Side-chain swaps in an antibody Fv against a thiamine-binding protein

The target was a thiamine-binding protein from Nesterenkonia, possibly a single domain of it: MLVAFSVAPATADTPEGSVSAAVAEAVRIVRASGLPHETTSMFTTLEGEWDEVFEVIRRATDAVTAVSSRVSLVIKADIRPGFTHQLTEKVTRLEQQLNRE

The starting Fv, numbered sequentially along each chain, was: VH: QVQLVQSGAEVKKPGASVKVSCKASGYSFTFFPISWVRQAPGQGLEWMGWIDPYYSKTSYNQKLQGRVTMTTDTSTSTAYMELRSLRSDDTAVYYCARHQGIFQYPLAYWGQGTLVTVSS VL: DIVMTQSPDSLAVSLGERATINCKSSQSLFSSYKQKNLLTWYQQKPGQPPKLLIYWASTRASGVPDRFSGSGSGTDFTLTISSLQAEDVAVYYCQSSDKDSSTFGQGTKLEIK

In silico complex, binder last:
């Protein structure tokens, strides 16, 4: 399945420095997952099975709930049984750009 | 640098238990599962199981499932493997090894090994 | 349970010559989801822990020399050392692994002839 998600604090009282750190942590979690992925300005896209993708999304969300009492999570999934490799070329280019860690 | 440093060699009698530690450094400890692998003298490698420190979730080799417990202490970045009801055929070098990723099972980094000798 | 069988059990090869080690699995290691064969090779020198050599059947790990290559698919896999060097004396293991199980081959001891 191909899944796009966005996670953000849903409260105005969260310090901006804490938000930046939480977003960085969420990005590190996505990178450590080993799943094909791509990050844009609005969404992170993952490719994987149900349990794999939703586990990564859950861990990324936990990083934001660590600094915010309320979190907005938006998920869009494209579920096509029997199809894979929708991100392979994009993930390769993105990982080369993000390989500073 | 990713490093896994294990506790020292142990000598045990049959029926006892052993707990081997594996201290991790150079990475975010909760981001990667750790497997335990053992090697009897002159023999091949045997996978014992893994632990994901994020939830302390484990998966054990069924041949060992009644005798092995894997735990972590995230405050010290240390994984533990306890093997109970020791038998002489549990004499082996015990390795910890970090996975490449949460869903990537190749063992990218290995500890130095811990010799456990079980003798009467 | 997947059974992993290596051949030969031991191999002697002259310096600079090609070494070939085979690994067979009792069932296919191809993951249709990952589009990869989930077969890993390790090198273990005497008195040392194993070292990751090749994963996904053919991808070299970081720092592994070009003379090491992996090939094969499904149930039949090969590790090739194109020009054997003295430091390549080791026991080589193949491994199948997924979420629920992991199995090593019995090992192949490589020596200089």
């Amino acid at each position: 399945m191909l899944v796009a998600f966005s996670v953000a604090p849903a409260t105005a009282d969260t310090p901006e420095g804490s938000v930046s750190a939480a977003v960085a942590e969420a990005v590190r979690i996505v990178r450590a997952s080993g799943l094909p992925h791509e990050t844009t300005s609005m969404f992170t896209t993952l490719e994987g099975e149900w349990d794999e993708v939703f586990e990564v999304i859950r861990r990324a969300t936990d990083a934001v709930t660590a600094v915010s009492s309320r979190v907005s999570l938006v998920i869009k999934a494209d579920i096509r049984p029997g199809f894979t490799h929708q991100l392979t070329e994009k993930v390769t280019r993105l990982e080369q750009q993000l390989n500073r860690e | 640098q990713v490093q896994l440093v294990q506790s020292g060699a142990e000598v045990k009698k049959p029926g006892a238990s052993v707990k081997v530690s594996c201290k991790a450094s150079g990475y975010s400890f909760t981001f990667f599962p750790i497997s335990w692998v053992r090697q009897a003298p002159g023999q091949g490698l045997e996978w014992m199981g893994w632990i994901d420190p994020y939830y302390s979730k484990t998966s054990y080799n069924q041949k060992l499932q009644g005798r092995v417990t894997m735990t972590t202490d995230t405050s010290t970045s240390t994984a533990y493997m306890e093997l109970r009801s020791l038998r002489s055929d549990d004499t082996a070098v015990y390795y910890c090894a970090r996975h490449q990723g949460i869903f990537q099972y190749p063992l990218a980094y290995w500890g130095q090994g811990t010799l456990v000798t079980v003798s009467s | 349970d997947i059974v992993m069988t290596q051949s030969p059990d031991s191999l002697a090869v002259s310096l600079g010559e090609r070494a070939t080690i085979n690994c067979k699995s009792s069932q296919s290691l191809f993951s249709s989801y990952k589009q990869k064969n989930l077969l890993t090779w390790y090198q273990q020198k005497p008195g040392q822990p194993p070292k990751l050599l090749i994963y996904w059947a053919s991808t070299r790990a970081s720092g592994v020399p070009d003379r090491f290559s992996g090939s094969g698919s499904g149930t039949d896999f090969t590790l090739t050392i194109s020009s054997l060097q003295a430091e390549d004396v080791a026991v080589y293991y193949c491994q199948s692994s997924d979420k629920d199980s992991s199995t090593f081959g019995q090992g192949t001891k490589l020596e200089i002839k």

Every structure and every effect on binding described here came from computation, not from an experiment.

After VL Y33T, the predicted affinity for the target was about the same. The tyrosine, in CDR-L1, had rested against target G48, E49 and E52, hydrogen bonding to E52 and the backbone of E47 and G48. Threonine kept touching G48 and E49 and made a hydrogen bond to E49, so a small hydroxyl side chain apparently served this acidic loop as well as a large one. The starting Fv remained the working design.

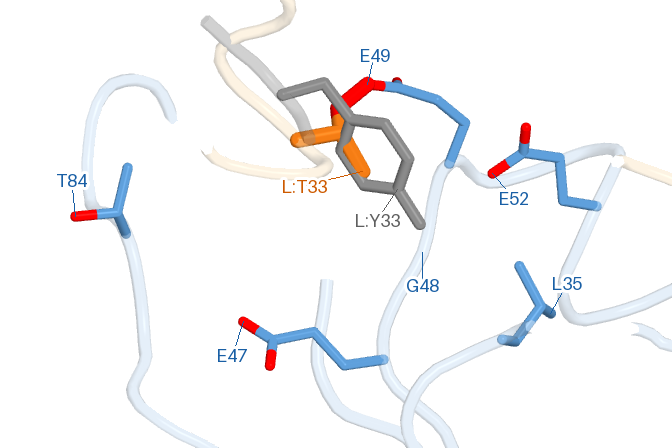
VL Y33T near target E47, G48, E49 and E52, with the old side chain gray, the new one orange and target residues blue. These views use one predicted model apiece and draw its polar contacts as dashes; the text counts only contacts that most of the models share.

Under VH D52K, the modelled affinity hardly moved. This CDR-H2 aspartate had formed a salt bridge with target R59, and lysine paired with target E55 instead, while VH Y55 traded its contacts with E55 for a hydrogen bond to target D62. The target helix offers both charges here, which probably let either partner fit. The swap was not kept.

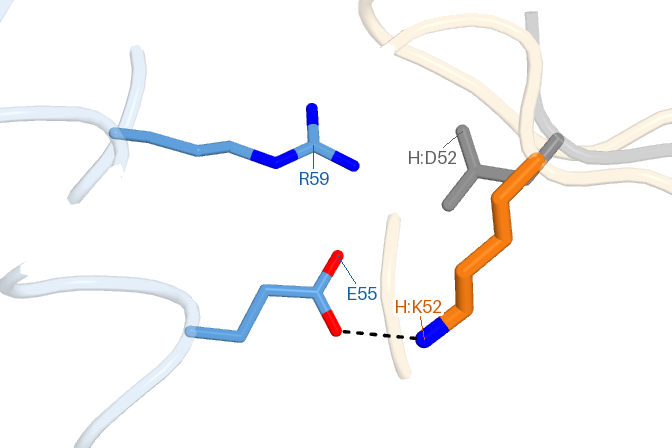
VH D52K with target E55 and R59.

The candidate with VH F32I/G101E and VL Y33Q was predicted to underperform the working design. VH F32 had leaned on target A32, VH G101 had grazed target A32 and S33, and VL Y33 had held the acidic loop. No reliable bound structure emerged. Glutamate may have been too bulky or too charged for the glycine's spot, but the blame could not be assigned, and all three swaps were dropped.

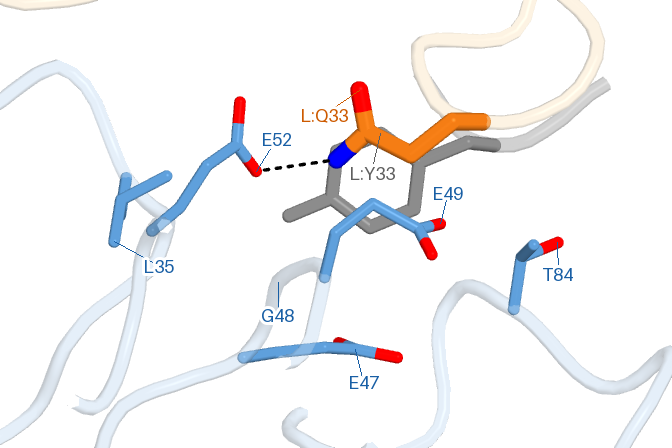
VL Y33Q with target E47, G48, E49 and E52.

Incorporating VH Y54D/I102A sharply reduced the computed affinity. Y54, in CDR-H2, had lain against target R59 and hydrogen bonded to D62. I102, in CDR-H3, had touched target S33 and R59 and made a backbone hydrogen bond with A32. The new complex could not be modelled with confidence, perhaps because two side chains covering R59 had shrunk at once. Neither swap was kept.

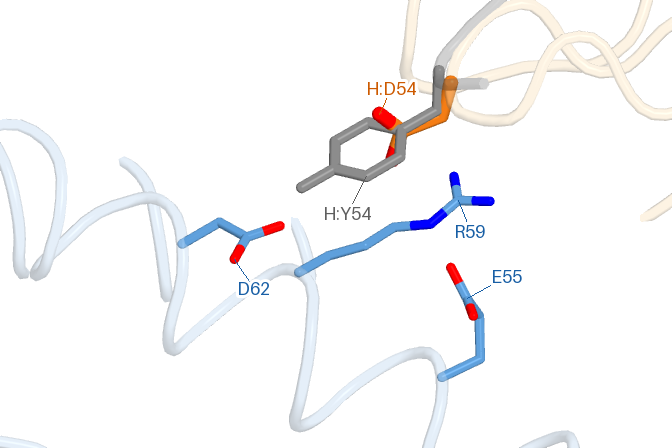
VH Y54D laid onto the earlier design's pose, with target E55, R59 and D62.

Introducing VH S28I/G101A increased the predicted affinity. In CDR-H1, the serine had made no lasting contact, whereas isoleucine just reached target R28. In CDR-H3, alanine brushed target G34 as well as the A32 and S33 that glycine had skimmed. Such light contacts explained little, though alanine may also have stiffened the loop. The pair entered the working design with the credit undivided.

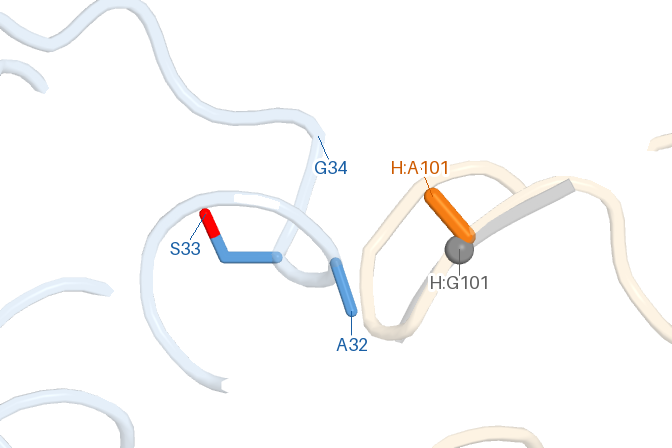
VH G101A with target A32, S33 and G34.

After VH Y55W and VL Y33T/L38Y, the expected affinity was higher. Tryptophan did what tyrosine had done, hydrogen bonding to target E55 and lying against E55 and R58. VL T33 concentrated on target E49, with a hydrogen bond, where the tyrosine had by then spread over G48, E49 and T84. VL position 38 had no regular target contact before or after. Y33T alone had been neutral earlier, but the contacts did not reveal what drove this gain. All three swaps were carried forward.

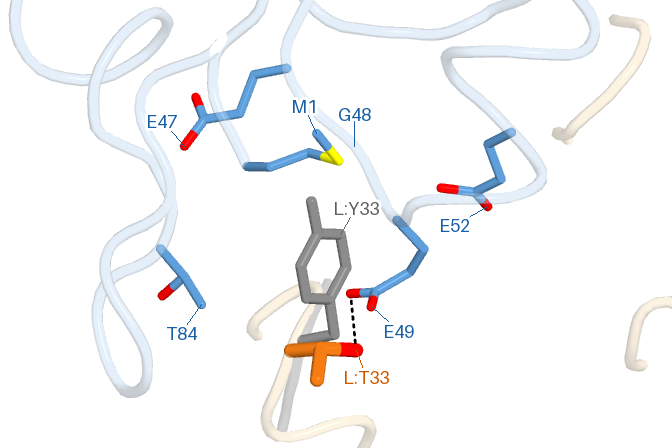
VL Y33T with target G48, E49, E52 and T84.

Under VH Y54D alone, the predicted affinity moved downward. Aspartate formed salt bridges with target R58 and R59, but it lost the tyrosine's hydrogen bond to D62 and sat close to the like-charged target E55. Neighbouring VH W55 also let go of E55. On a surface of mixed charge, a neutral ring with a hydroxyl seemed to be worth more than new salt bridges, and the tyrosine stayed.

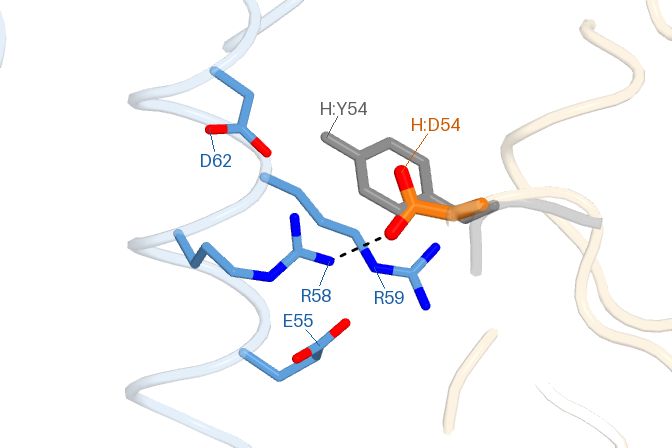
VH Y54D with target E55, R58, R59 and D62.

The binder with VH F103L fell short of the working design in predicted affinity. This CDR-H3 phenylalanine had spanned target S33, L35, E52 and E55. Leucine preserved the backbone hydrogen bond with S33 but nestled against only L35 and E52, and VH F31 slipped off target A32. The broader ring probably filled the space between the target's helices better, and it was retained.

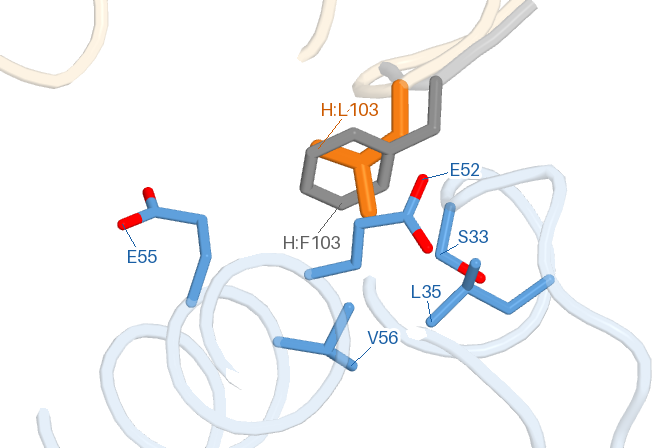
VH F103L with target S33, L35, E52, E55 and V56.

Incorporating VH F31T boosted the modelled affinity. The CDR-H1 phenylalanine had covered target E25, R28, I29 and A32. Threonine touched fewer residues, but it hydrogen bonded to target R28, its backbone bonded to target R59, and VH I28 settled against R28 too. A small polar residue apparently suited the two arginines better than a large nonpolar one. The swap joined the working design.

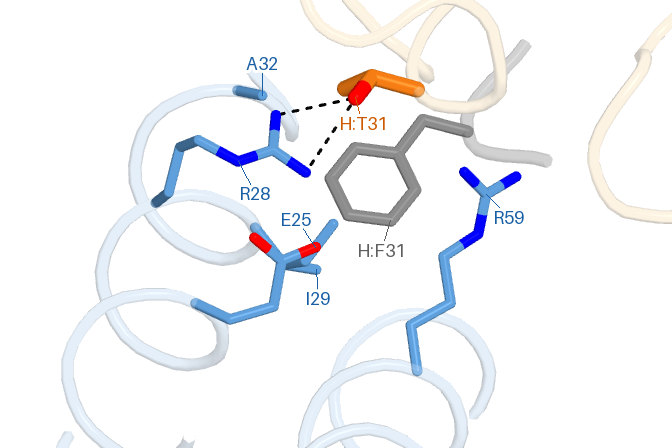
VH F31T with target E25, R28, I29, A32 and R59.

Introducing VH L107F and VL D98N left the computed affinity essentially unchanged. These positions, in CDR-H3 and CDR-L3, had no sustained contact with the target in either form. The pair was not adopted.

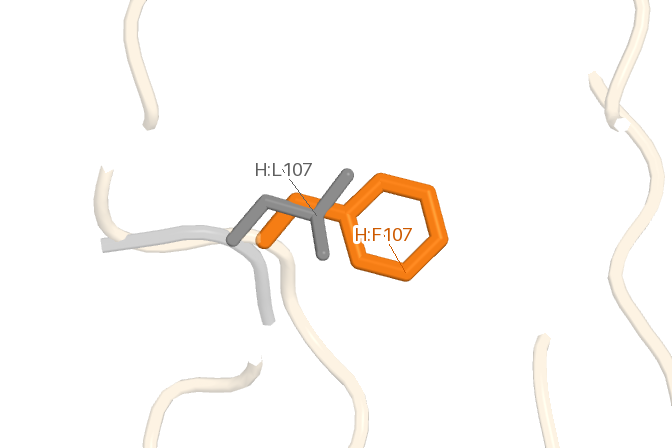
VH L107F, with no target residue near enough to draw.

After VH L107F by itself, the predicted affinity was lower. Position 107 still stayed clear of the target, but elsewhere in CDR-H3, F103 picked up target V56 and Q104 stopped resting on target G34. The larger residue may have nudged the loop, and VL D98N may have offset that in the previous candidate, although it was never tested alone. Leucine stayed.

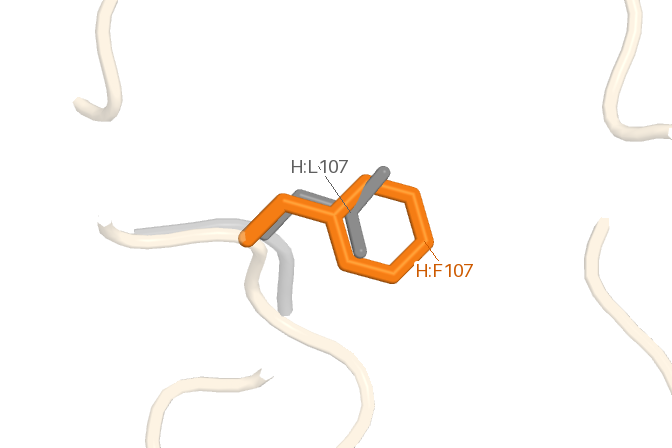
VH L107F, with no target residue in drawing range.

Under VH I102E and VL T59L, the expected affinity dropped steeply. The isoleucine had fitted against target A32, S33 and R59, while VL T59, in CDR-L2, had made no consistent contact. With no trustworthy bound structure, the cause was uncertain. Glutamate might have paired with R59, but like the earlier alanine it removed nonpolar bulk from a central position, making it the likelier culprit. Both swaps were discarded.

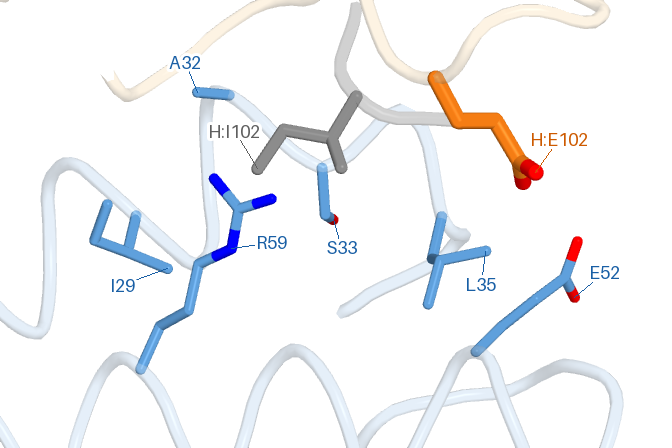
VH I102E laid onto the earlier design's pose, with target I29, A32, S33, L35 and R59.

The binder with VH P106A roughly matched the working design in predicted affinity. Neither residue engaged the target from this CDR-H3 position. VH Q104 lost its hold on target G34, and VH F103 no longer pressed on target S33, yet these losses carried no clear cost. The proline was left in place.

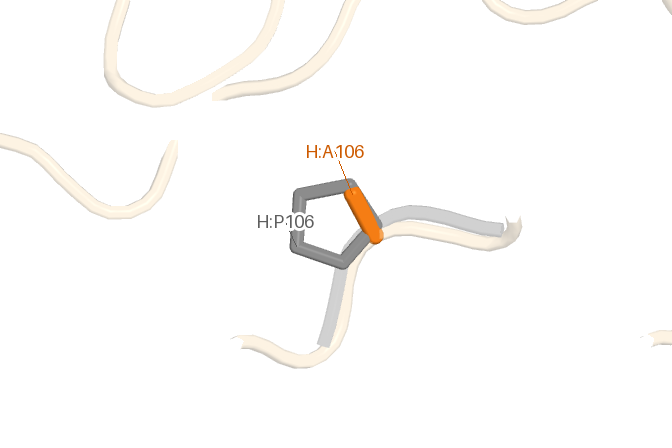
VH P106A, with no target residue close enough to show.

Incorporating VH W55N did not appreciably alter the modelled affinity. Tryptophan had hydrogen bonded to target E55 and covered E55 and R58, whereas asparagine only skirted E55 and R59. VH T31 and I102 lost contacts with target R59 as well. In possible compensation, VH F103 reached target V56 and VH D52 no longer sat close to the like-charged E55. The large ring seemed dispensable, but the working design kept it.

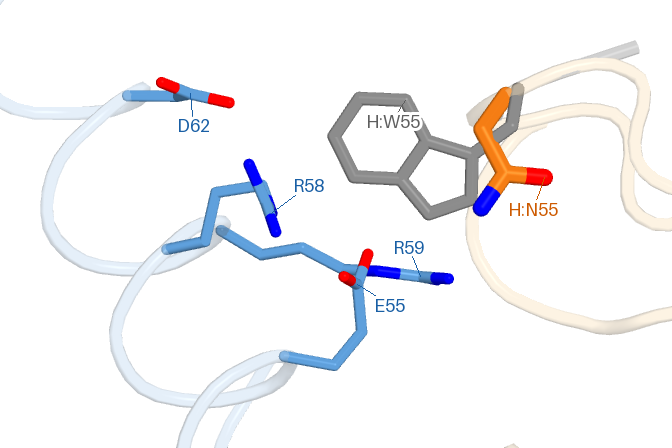
VH W55N with target E55, R58, R59 and D62.

Introducing VH T31L/A101S and VL Y55L greatly decreased the predicted affinity. Leucine at VH 31 lay on target R28, I29 and A32, much as phenylalanine once had, and gave up the threonine's hydrogen bonds to R28 and R59. VH S101 gained a hydrogen bond to the backbone of target S33, which alanine had only brushed. VL 55, in the framework, stayed off the target. The loss fitted a polar preference at VH 31, but the other swaps could have contributed, and none was kept.

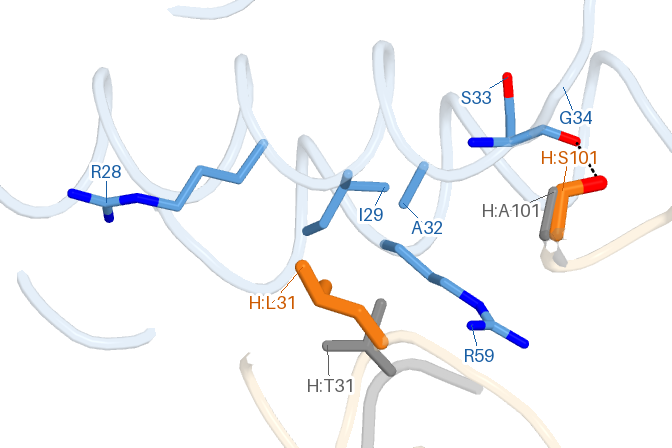
VH T31L/A101S with target R28, I29, A32, S33, G34 and R59.

After VH Y54R/Y105P and VL R60L, the computed affinity was much lower. Arginine still lay against target R59, but now set like charges together and lacked the tyrosine's hydrogen bond to D62. VH W55 again lost its bond to target E55. Proline removed the faint contact of VH Y105 with target E52 and may have distorted CDR-H3, while VL 60 made no stable contact either way. Repulsion was a plausible cause, though not an isolated one, and the working design stood.

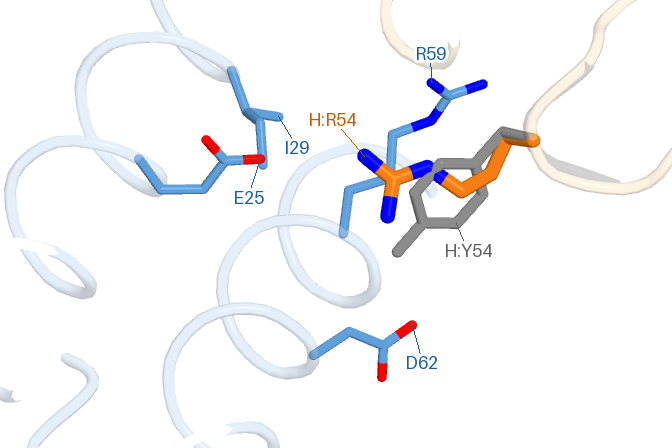
VH Y54R with target E25, I29, R59 and D62.

The best design overall carried VH S28I/F31T/Y55W/G101A and VL Y33T/L38Y. Its interface was modelled with confidence, and it was predicted to bind far better than the starting Fv: VH: QVQLVQSGAEVKKPGASVKVSCKASGYIFTTFPISWVRQAPGQGLEWMGWIDPYWSKTSYNQKLQGRVTMTTDTSTSTAYMELRSLRSDDTAVYYCARHQAIFQYPLAYWGQGTLVTVSS VL: DIVMTQSPDSLAVSLGERATINCKSSQSLFSSTKQKNYLTWYQQKPGQPPKLLIYWASTRASGVPDRFSGSGSGTDFTLTISSLQAEDVAVYYCQSSDKDSSTFGQGTKLEIK

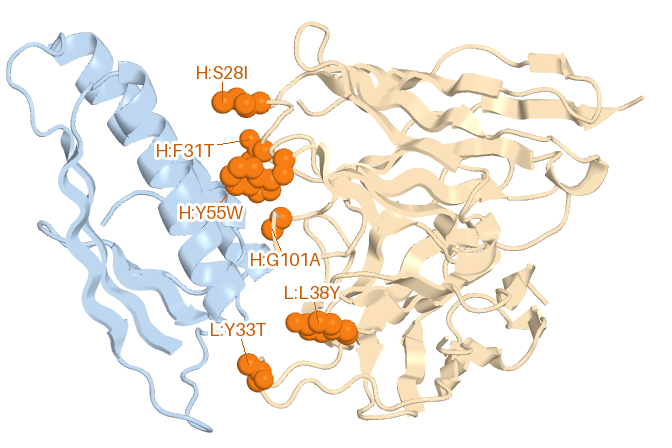
The whole final complex, with the target pale blue, the binder pale orange and side chains that differ from the start as orange spheres.

For this target, the predictions favored a nonpolar CDR-H3 tip flanked by neutral hydrogen-bonding residues. At the centre, VH I102 and F103 made backbone hydrogen bonds with target A32 and S33 and laid their side chains between the helices. Position 103 preferred an aromatic ring to leucine, and 102 appeared to need nonpolar bulk, though it was only changed alongside other swaps. On the flanks, the models favored a small hydroxyl residue at VH 31 for target R28, and tyrosine at VH 54 to cover target R59 and reach D62. VH I28 and A101 were supported only as a pair.

There was more freedom at VH 52, which accepted either charge, at VH 55, which tolerated asparagine, and at VL 33, where threonine sufficed beside target E49. The predictions argued against a charge at VH 54, a large nonpolar residue at VH 31 and extra bulk at VH 107 on its own. More tentatively, they discouraged glutamate at VH 101 or 102 and proline at VH 105.